Substitutions in a nanobody directed at ribosomal protein uS17

A phenylalanine in a loop near the N terminus is the one aromatic residue of the site examined here on uS17, a protein of the bacterial small ribosomal subunit.

Target sequence: MSERGFNRTIKGVVVSNKMDKTIVIRAERLVKHPVFHKYTRKHVKYMVHDEKNECKVGDTVIVMESRPLSRLKRWRMLRIVAKAE

Starting nanobody: QVQLVETGGGLVQAGGSLRLSCAASGSTFGILQVGWFRQAPGKEREFVATIPWRGSITYYADSVKGRFTISRDNGKNMVYLQMHSLKPEDTAIYYCAAQTLNETYPYETDNYWGQGTQVTVSS

Modelled complex:
Amino acid sequence: MSERGFNRTIKGVVVSNKMDKTIVIRAERLVKHPVFHKYTRKHVKYMVHDEKNECKVGDTVIVMESRPLSRLKRWRMLRIVAKAE
Amino acid sequence: QVQLVETGGGLVQAGGSLRLSCAASGSTFGILQVGWFRQAPGKEREFVATIPWRGSITYYADSVKGRFTISRDNGKNMVYLQMHSLKPEDTAIYYCAAQTLNETYPYETDNYWGQGTQVTVSS
Repeated sequence: MSERGFNRTIKGVVVSNKMDKTIVIRAERLVKHPVFHKYTRKHVKYMVHDEKNECKVGDTVIVMESRPLSRLKRWRMLRIVAKAE
Repeated sequence: QVQLVETGGGLVQAGGSLRLSCAASGSTFGILQVGWFRQAPGKEREFVATIPWRGSITYYADSVKGRFTISRDNGKNMVYLQMHSLKPEDTAIYYCAAQTLNETYPYETDNYWGQGTQVTVSS
């Protein structure tokens, strides 16, 4: 946990919930191209702890970095902000 | 905008117990999690415990595991830190903090801090 406050959060879309208490999310990062000075979108997957198995594929979620709290997963579920249809 | 007010600090003998309360008011629907942090004189502020605003998964600093319990009252916008088996090294100002969604940029977050409450543990 940082000395100033809470750990980083990210937004992503759930792409897998097949494992017990674990989801995989896909998140976008903007990466600046060093030569063309343009931003490109990169997609990154994260394994996320979902203690209640409450997330479904397609949900948009906010997750929090849990580095000092767990070595098995570096992210944990905080909130579903939009559910899949 | 979230406002946080801590209460329940005080002087207690080693081995004793104390319960801190944090009342959240304002735009509380955007709160993601609430946590307790503490700062002893001359030291950096350190993490104590967190609880998500929705859900029950709690995390604790190693130094307080088994002695402290964070909890939440869903109907009252209250978060509590129950402290048992207090030690002189637990002496610090305890701060309640909330991480919230930003209302203008809903996937950005803001941090809000209370004013702190003093806990002093005498031997």

All structures and outcomes are computed predictions, and none is measured. Residues are numbered sequentially along each chain, without an antibody numbering scheme. Substitutions are always in the nanobody, and each variant is compared with the parent, the best design up to that point.

(1) Gly35Leu in CDR1 with Gly55Ser in CDR2 ranks worse than the starting design. Both add a side chain where there was none, but neither design has a reliable pose, so contacts cannot explain the result.

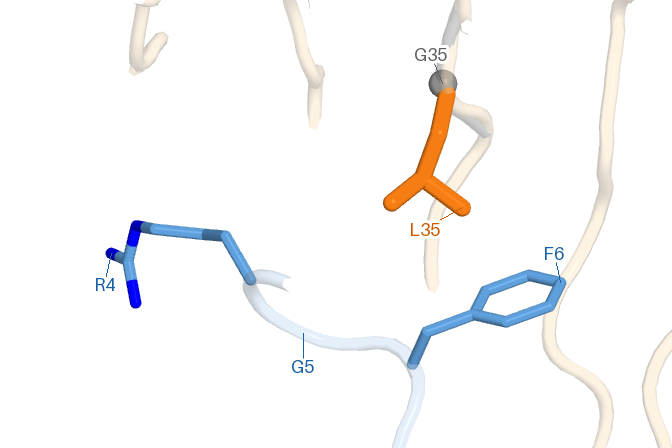
Gly35Leu near target Arg4, Gly5 and Phe6, with the old binder laid onto the new pose; close-ups show old side chains in gray, new ones in orange and target residues in blue. Each close-up shows one of several predicted models, with close polar atoms joined by dashes; a bond that most other predictions lack is treated as absent in the text.

(2) Ile31Trp, Ser56Tyr and Gln99Phe are together disfavored by the calculation. An aromatic ring in each CDR offers more surface to bury, yet the placement of the nanobody stays uncertain.

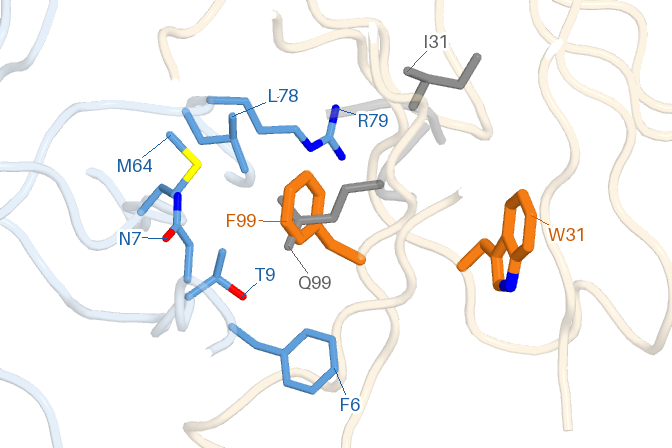
Gln99Phe and Ile31Trp with target Phe6, Asn7, Thr9, Met64, Leu78 and Arg79.

(3) For Leu32Tyr, Arg54Pro, Tyr59Phe and Ala97Asn, the predicted effect is negative. The changes span all three CDRs, and without a dependable pose none can be singled out.

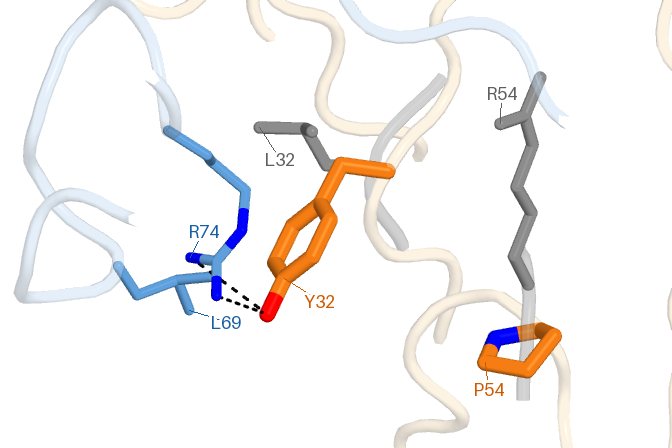
Leu32Tyr and Arg54Pro near target Leu69 and Arg74, with the old binder laid onto the new pose.

(4) Ile31Val, Leu101Trp and Tyr107Thr reduce predicted binding. Shifting aromatic bulk within CDR3 while trimming CDR1 again yields no trustworthy interface, and the starting design remains the parent.

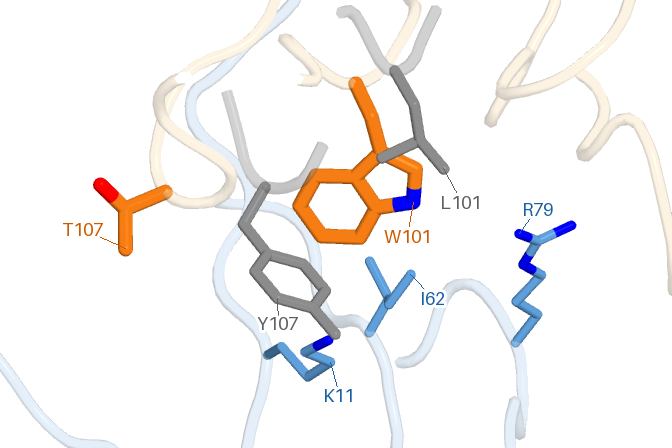
Tyr107Thr and Leu101Trp near target Lys11, Ile62 and Arg79, with the old binder laid onto the new pose.

(5) Arg54Glu, Gly55Arg and Tyr59Asp, all in CDR2, improve predicted binding. A defined pose appears, in which nanobody Glu54 packs against target Arg79 and forms a salt bridge with it. Nanobody Arg55 pairs with the target's own Glu54, lies on Leu78 and hydrogen bonds to the backbone of Met77 and Leu78, although it sits near the like-charged Lys52. The new Asp59 only grazes target Asn7 and Arg67. Complementary charges probably help fix the pose, and all three substitutions are carried forward.

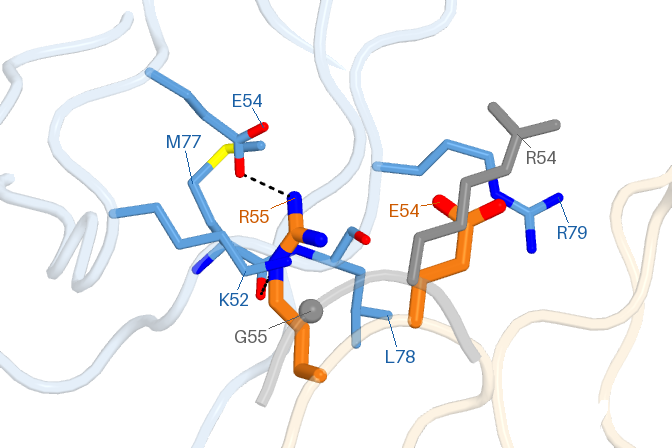
Gly55Arg and Arg54Glu with target Lys52, Glu54, Met77, Leu78 and Arg79.

(6) Gly30Ser, Thr109Gln and Asn111Asp leave predicted binding essentially unchanged. The longer Gln109 gains a hydrogen bond to target Thr9, while Asp111 loses most of the packing that asparagine had on target Phe6. These effects may cancel. Position 30 stays marginal to target Arg79, and the parent is kept.

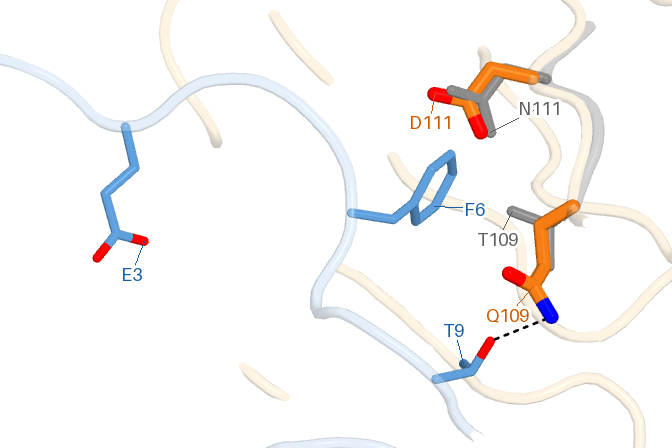
Asn111Asp and Thr109Gln with target Glu3, Phe6 and Thr9.

(7) Arg55Lys with Leu101Ile ranks level with the parent, which stays in place. Lysine retains the salt bridge to target Glu54 and packs on Met77 and Leu78, but lacks arginine's backbone hydrogen bonds, suggesting that charge and chain length matter more here. Either aliphatic residue at position 101 rests on target Ile62.

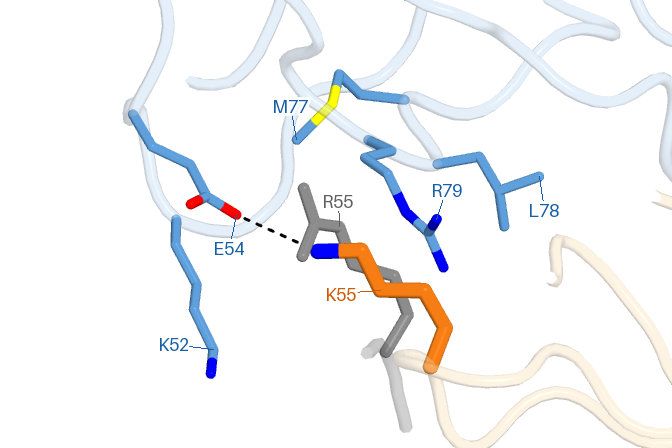
Arg55Lys with target Lys52, Glu54, Met77, Leu78 and Arg79.

(8) Ile31Tyr, Gly35Ser, Asp59Gln and Leu101Val are predicted to diminish binding sharply. The pose becomes unreliable. In the parent, the backbone of Ile31 hydrogen bonds to target Arg79 and Leu101 covers target Ile62, so a bulkier residue at the first or a shorter one at the second could be responsible. Positions 35 and 59 had only slight contacts.

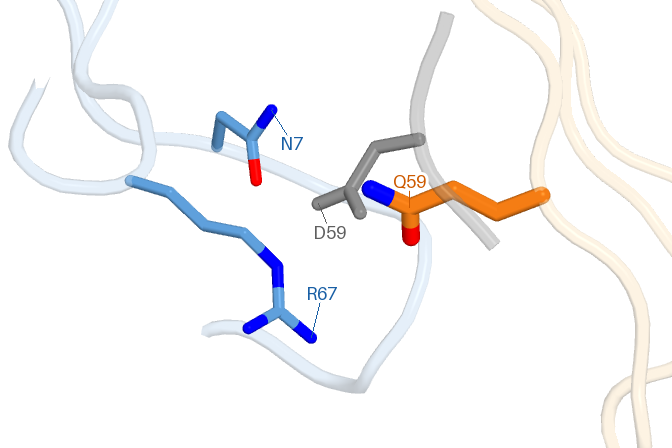
Asp59Gln with target Asn7 and Arg67.

(9) Gln33Met, Gln99Tyr, Tyr107His and Asn111Trp rank far worse. The original residues at 33, 99 and 111 all pack on target Phe6, and Tyr107 hydrogen bonds to target Glu28. No credible pose survives, perhaps because two new rings crowd the space around Phe6.

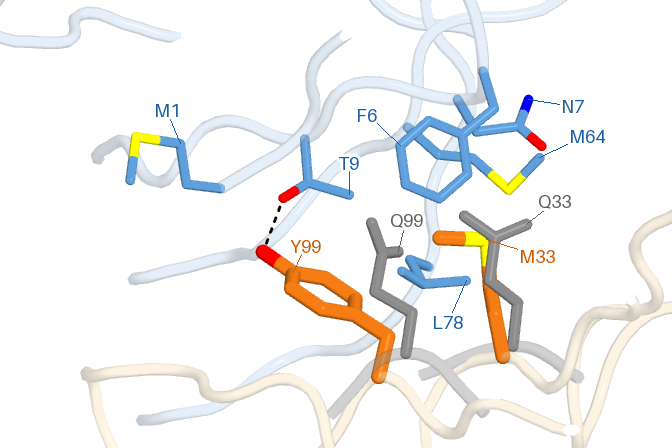
Gln33Met and Gln99Tyr with target Met1, Phe6, Asn7, Thr9, Met64 and Leu78.

(10) Ser56Asp with Gln99Lys is favored by the calculation. Lys99 keeps the packing on target Phe6 and adds hydrogen bonds to Thr9 and the backbone of Asn7, as suits a flexible hydrocarbon chain ending in a donor. Nanobody Gln33 also gains hydrogen bonds to Asn7. Position 56 has no persistent contact before or after, making lysine the likelier cause, though it is not tested alone. Both substitutions enter the parent.

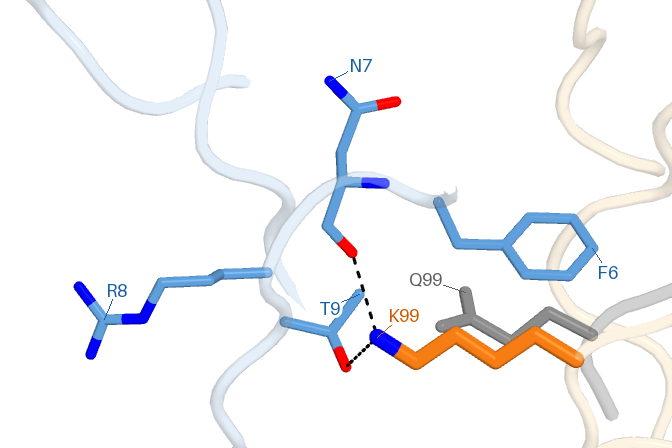
Gln99Lys with target Phe6, Asn7, Arg8 and Thr9.

(11) With Phe29Ser, Gln33Leu, Pro52Ala and Leu101Ile, the predicted effect is positive. Leu33 gives up glutamine's hydrogen bonds to target Asn7 but packs on Phe6, Met64 and Leu78, taking over the last two from Pro52 as that residue shrinks to alanine. A branched nonpolar side chain plausibly suits this hydrophobic cluster. Position 29 keeps its backbone hydrogen bond to target Arg79, and position 101 stays on target Ile62. All four are retained.

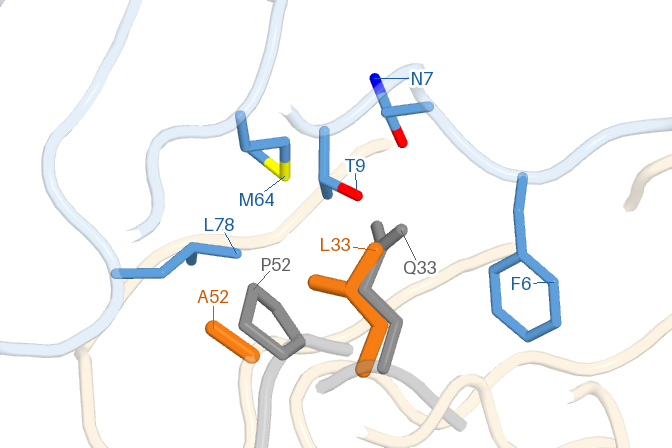
Gln33Leu and Pro52Ala with target Phe6, Asn7, Thr9, Met64 and Leu78.

(12) Ser29Asp, Ala52Val, Arg55Gly and Ile101Gly greatly reduce predicted binding. The glycines remove the salt bridge to target Glu54 and packing on Leu78 and Ile62, which probably accounts for much of the decline. Val52 reaches target Met64 and Leu78, but nanobody Leu33 loses Leu78. Asp29 preserves the backbone bond to target Arg79.

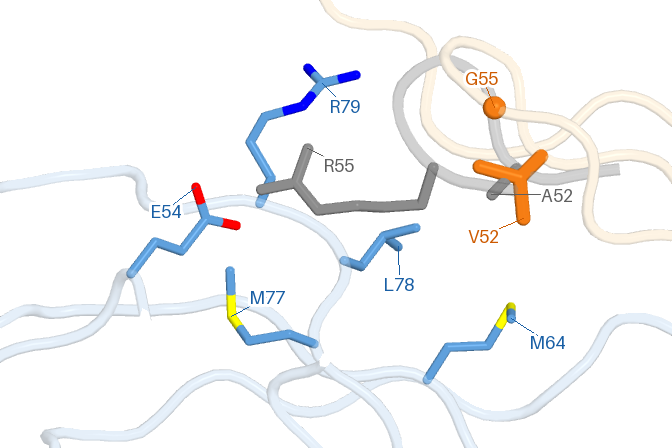
Arg55Gly and Ala52Val with target Glu54, Met64, Met77, Leu78 and Arg79.

(13) Gly30Leu, Leu33Tyr, Thr50Glu and Tyr107Leu are strongly disfavored by the calculation. Tyr33 keeps leucine's partners and adds target Thr9 and the Asn7 backbone, just as nanobody Lys99 loses its packing on the former and its bond to the latter. The ring may therefore displace the lysine. Glu50 hydrogen bonds to target Asn7 but brings a charge against nonpolar Met64. Leu107 moves from target Glu28 to Lys11, and Leu30 remains peripheral. Added contacts evidently need not mean a better design.

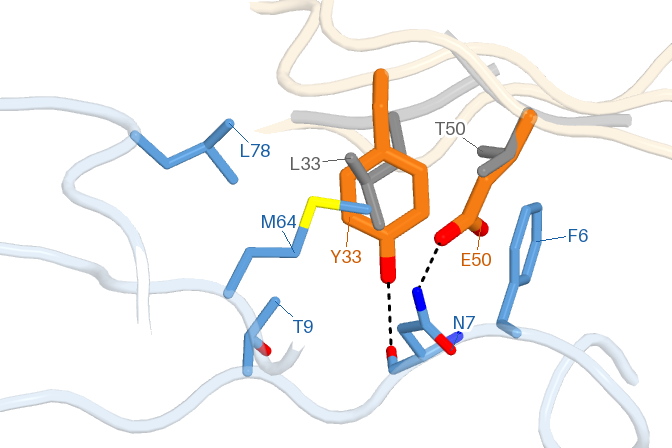
Leu33Tyr and Thr50Glu with target Phe6, Asn7, Thr9, Met64 and Leu78.

(14) Glu54Asp, Asp59Ala, Ala97Glu and Tyr107Met rank far below the parent. The shorter Asp54 still pairs with target Arg79 but no longer packs on it, and Ala59 forfeits a salt bridge that Asp59 has by now formed with target Arg67. Glu97 replaces packing on target Phe6 with an unfavorable approach to Glu3, while nanobody Leu33 and Phe37 lose their hold on target Phe6 and Gly5. Met107 trades target Glu28 for Lys11. The losses are too many to assign a single cause.

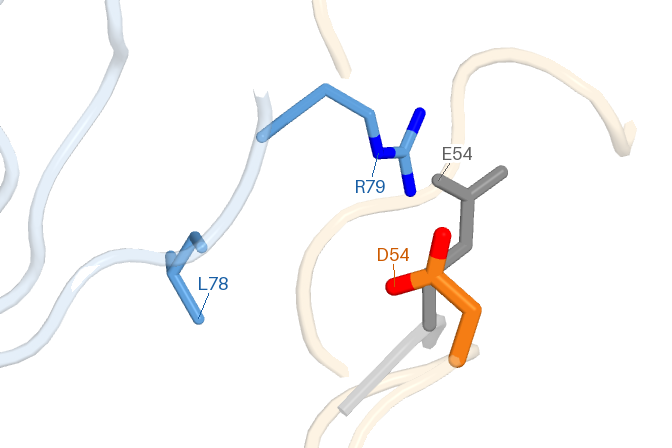
Glu54Asp with target Leu78 and Arg79.

(15) Asn102Asp, Pro106Leu and Tyr107Asp have no clear effect on predicted binding. Leu106 only brushes target Lys11, on which proline packed, and neither aspartate has a lasting contact. The tyrosine's interaction with target Glu28 thus seems dispensable. The parent is retained.

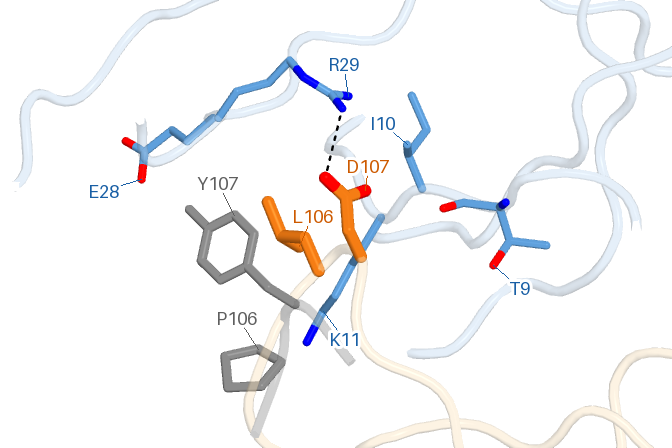
Pro106Leu and Tyr107Asp near target Thr9, Ile10, Lys11, Glu28 and Arg29, with the old binder laid onto the new pose.

(16) Thr50Gln, Tyr107Asp and Asn111Val are predicted to boost binding. Threonine scarcely reached target Phe6 and Asn7, whereas Gln50 packs on both and hydrogen bonds to the side chain and backbone of Asn7. Its neutral amide can both donate and accept, which may suit this loop. Asp107 now forms a salt bridge with target Lys11, unlike in variant 15, possibly because nanobody Pro106 is intact. Val111 stays on target Phe6 and leaves Glu3. This variant becomes the parent.

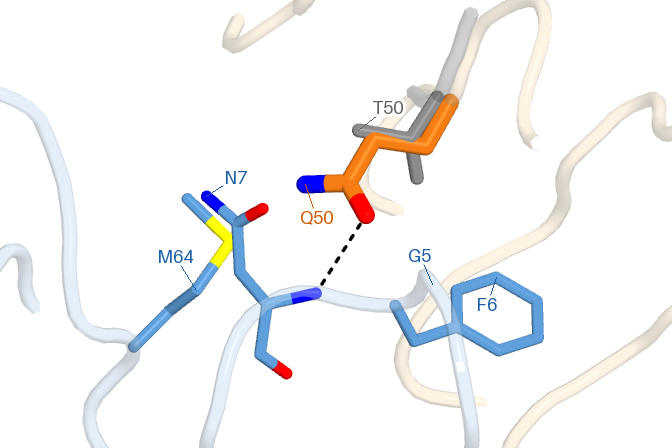
Thr50Gln with target Gly5, Phe6, Asn7 and Met64.

(17) For Ser29Asp, Leu32Ala and Arg55Leu, the predicted effect is strongly negative. Leu55 still packs on target Leu78 but cannot pair with target Glu54. Ala32 largely loses leucine's packing on target Ile62 and Arg79, and nanobody Lys99 releases target Thr9. A new salt bridge from nanobody Glu103 to target Lys11 does not compensate. As in variant 12, Asp29 keeps its backbone bond but accompanies loss of the positive charge at 55, so their effects cannot be separated.

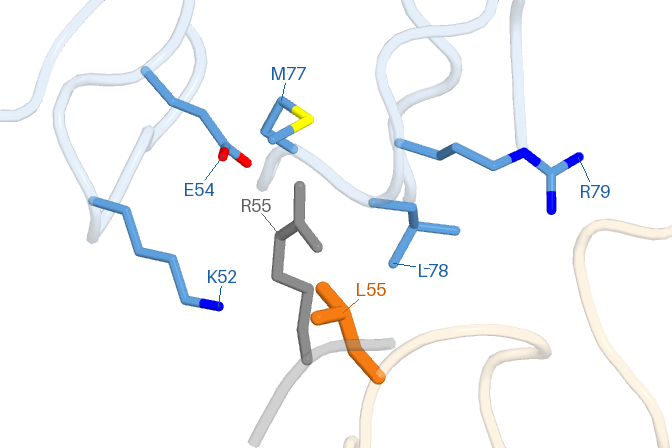
Arg55Leu with target Lys52, Glu54, Met77, Leu78 and Arg79.

Variant 16 is the best design overall, combining the substitutions of variants 5, 10, 11 and 16. It ranks far above the start and has a confidently predicted interface.

Final nanobody: QVQLVETGGGLVQAGGSLRLSCAASGSTSGILLVGWFRQAPGKEREFVAQIAWERDITDYADSVKGRFTISRDNGKNMVYLQMHSLKPEDTAIYYCAAKTINETYPDETDVYWGQGTQVTVSS

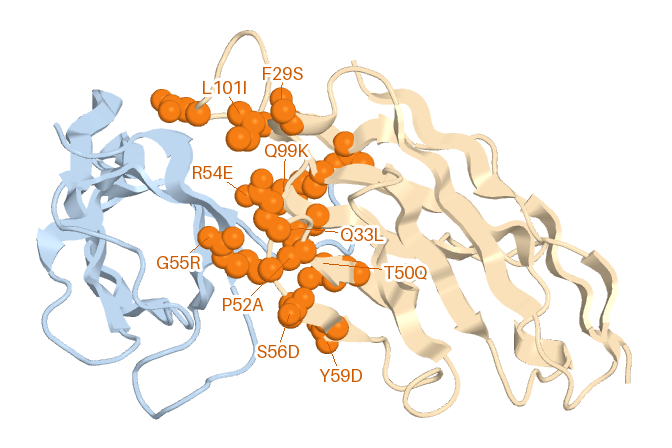
The whole final complex, with the target in pale blue, the nanobody in pale orange and side chains that differ from the start as orange spheres.

The predictions favor a binder that surrounds target Phe6, here with Leu33, framework Phe37, Gln50, Ala97, Lys99 and Val111. Aliphatic side chains suit the neighboring hydrophobic surface, with Leu33 on target Met64 and Leu78, and Leu32 and Ile101 on target Ile62. Target Asn7 and Thr9 are best served by long side chains with hydrogen-bonding tips, as in Gln50 and Lys99.

Around this core, the calculation prefers matched charges: glutamate at 54 for target Arg79, arginine or lysine at 55 for target Glu54, and, less certainly, aspartate at 107 for target Lys11. The backbone at nanobody positions 29 and 31 also holds target Arg79.

The disfavored variants suggest avoiding aromatic rings at 33, 99 and 111, acids at 50 and 97, an uncharged residue at 55, and small side chains at 32 and 101. Every variant changes several positions at once, so these preferences are inferences from predicted outcomes.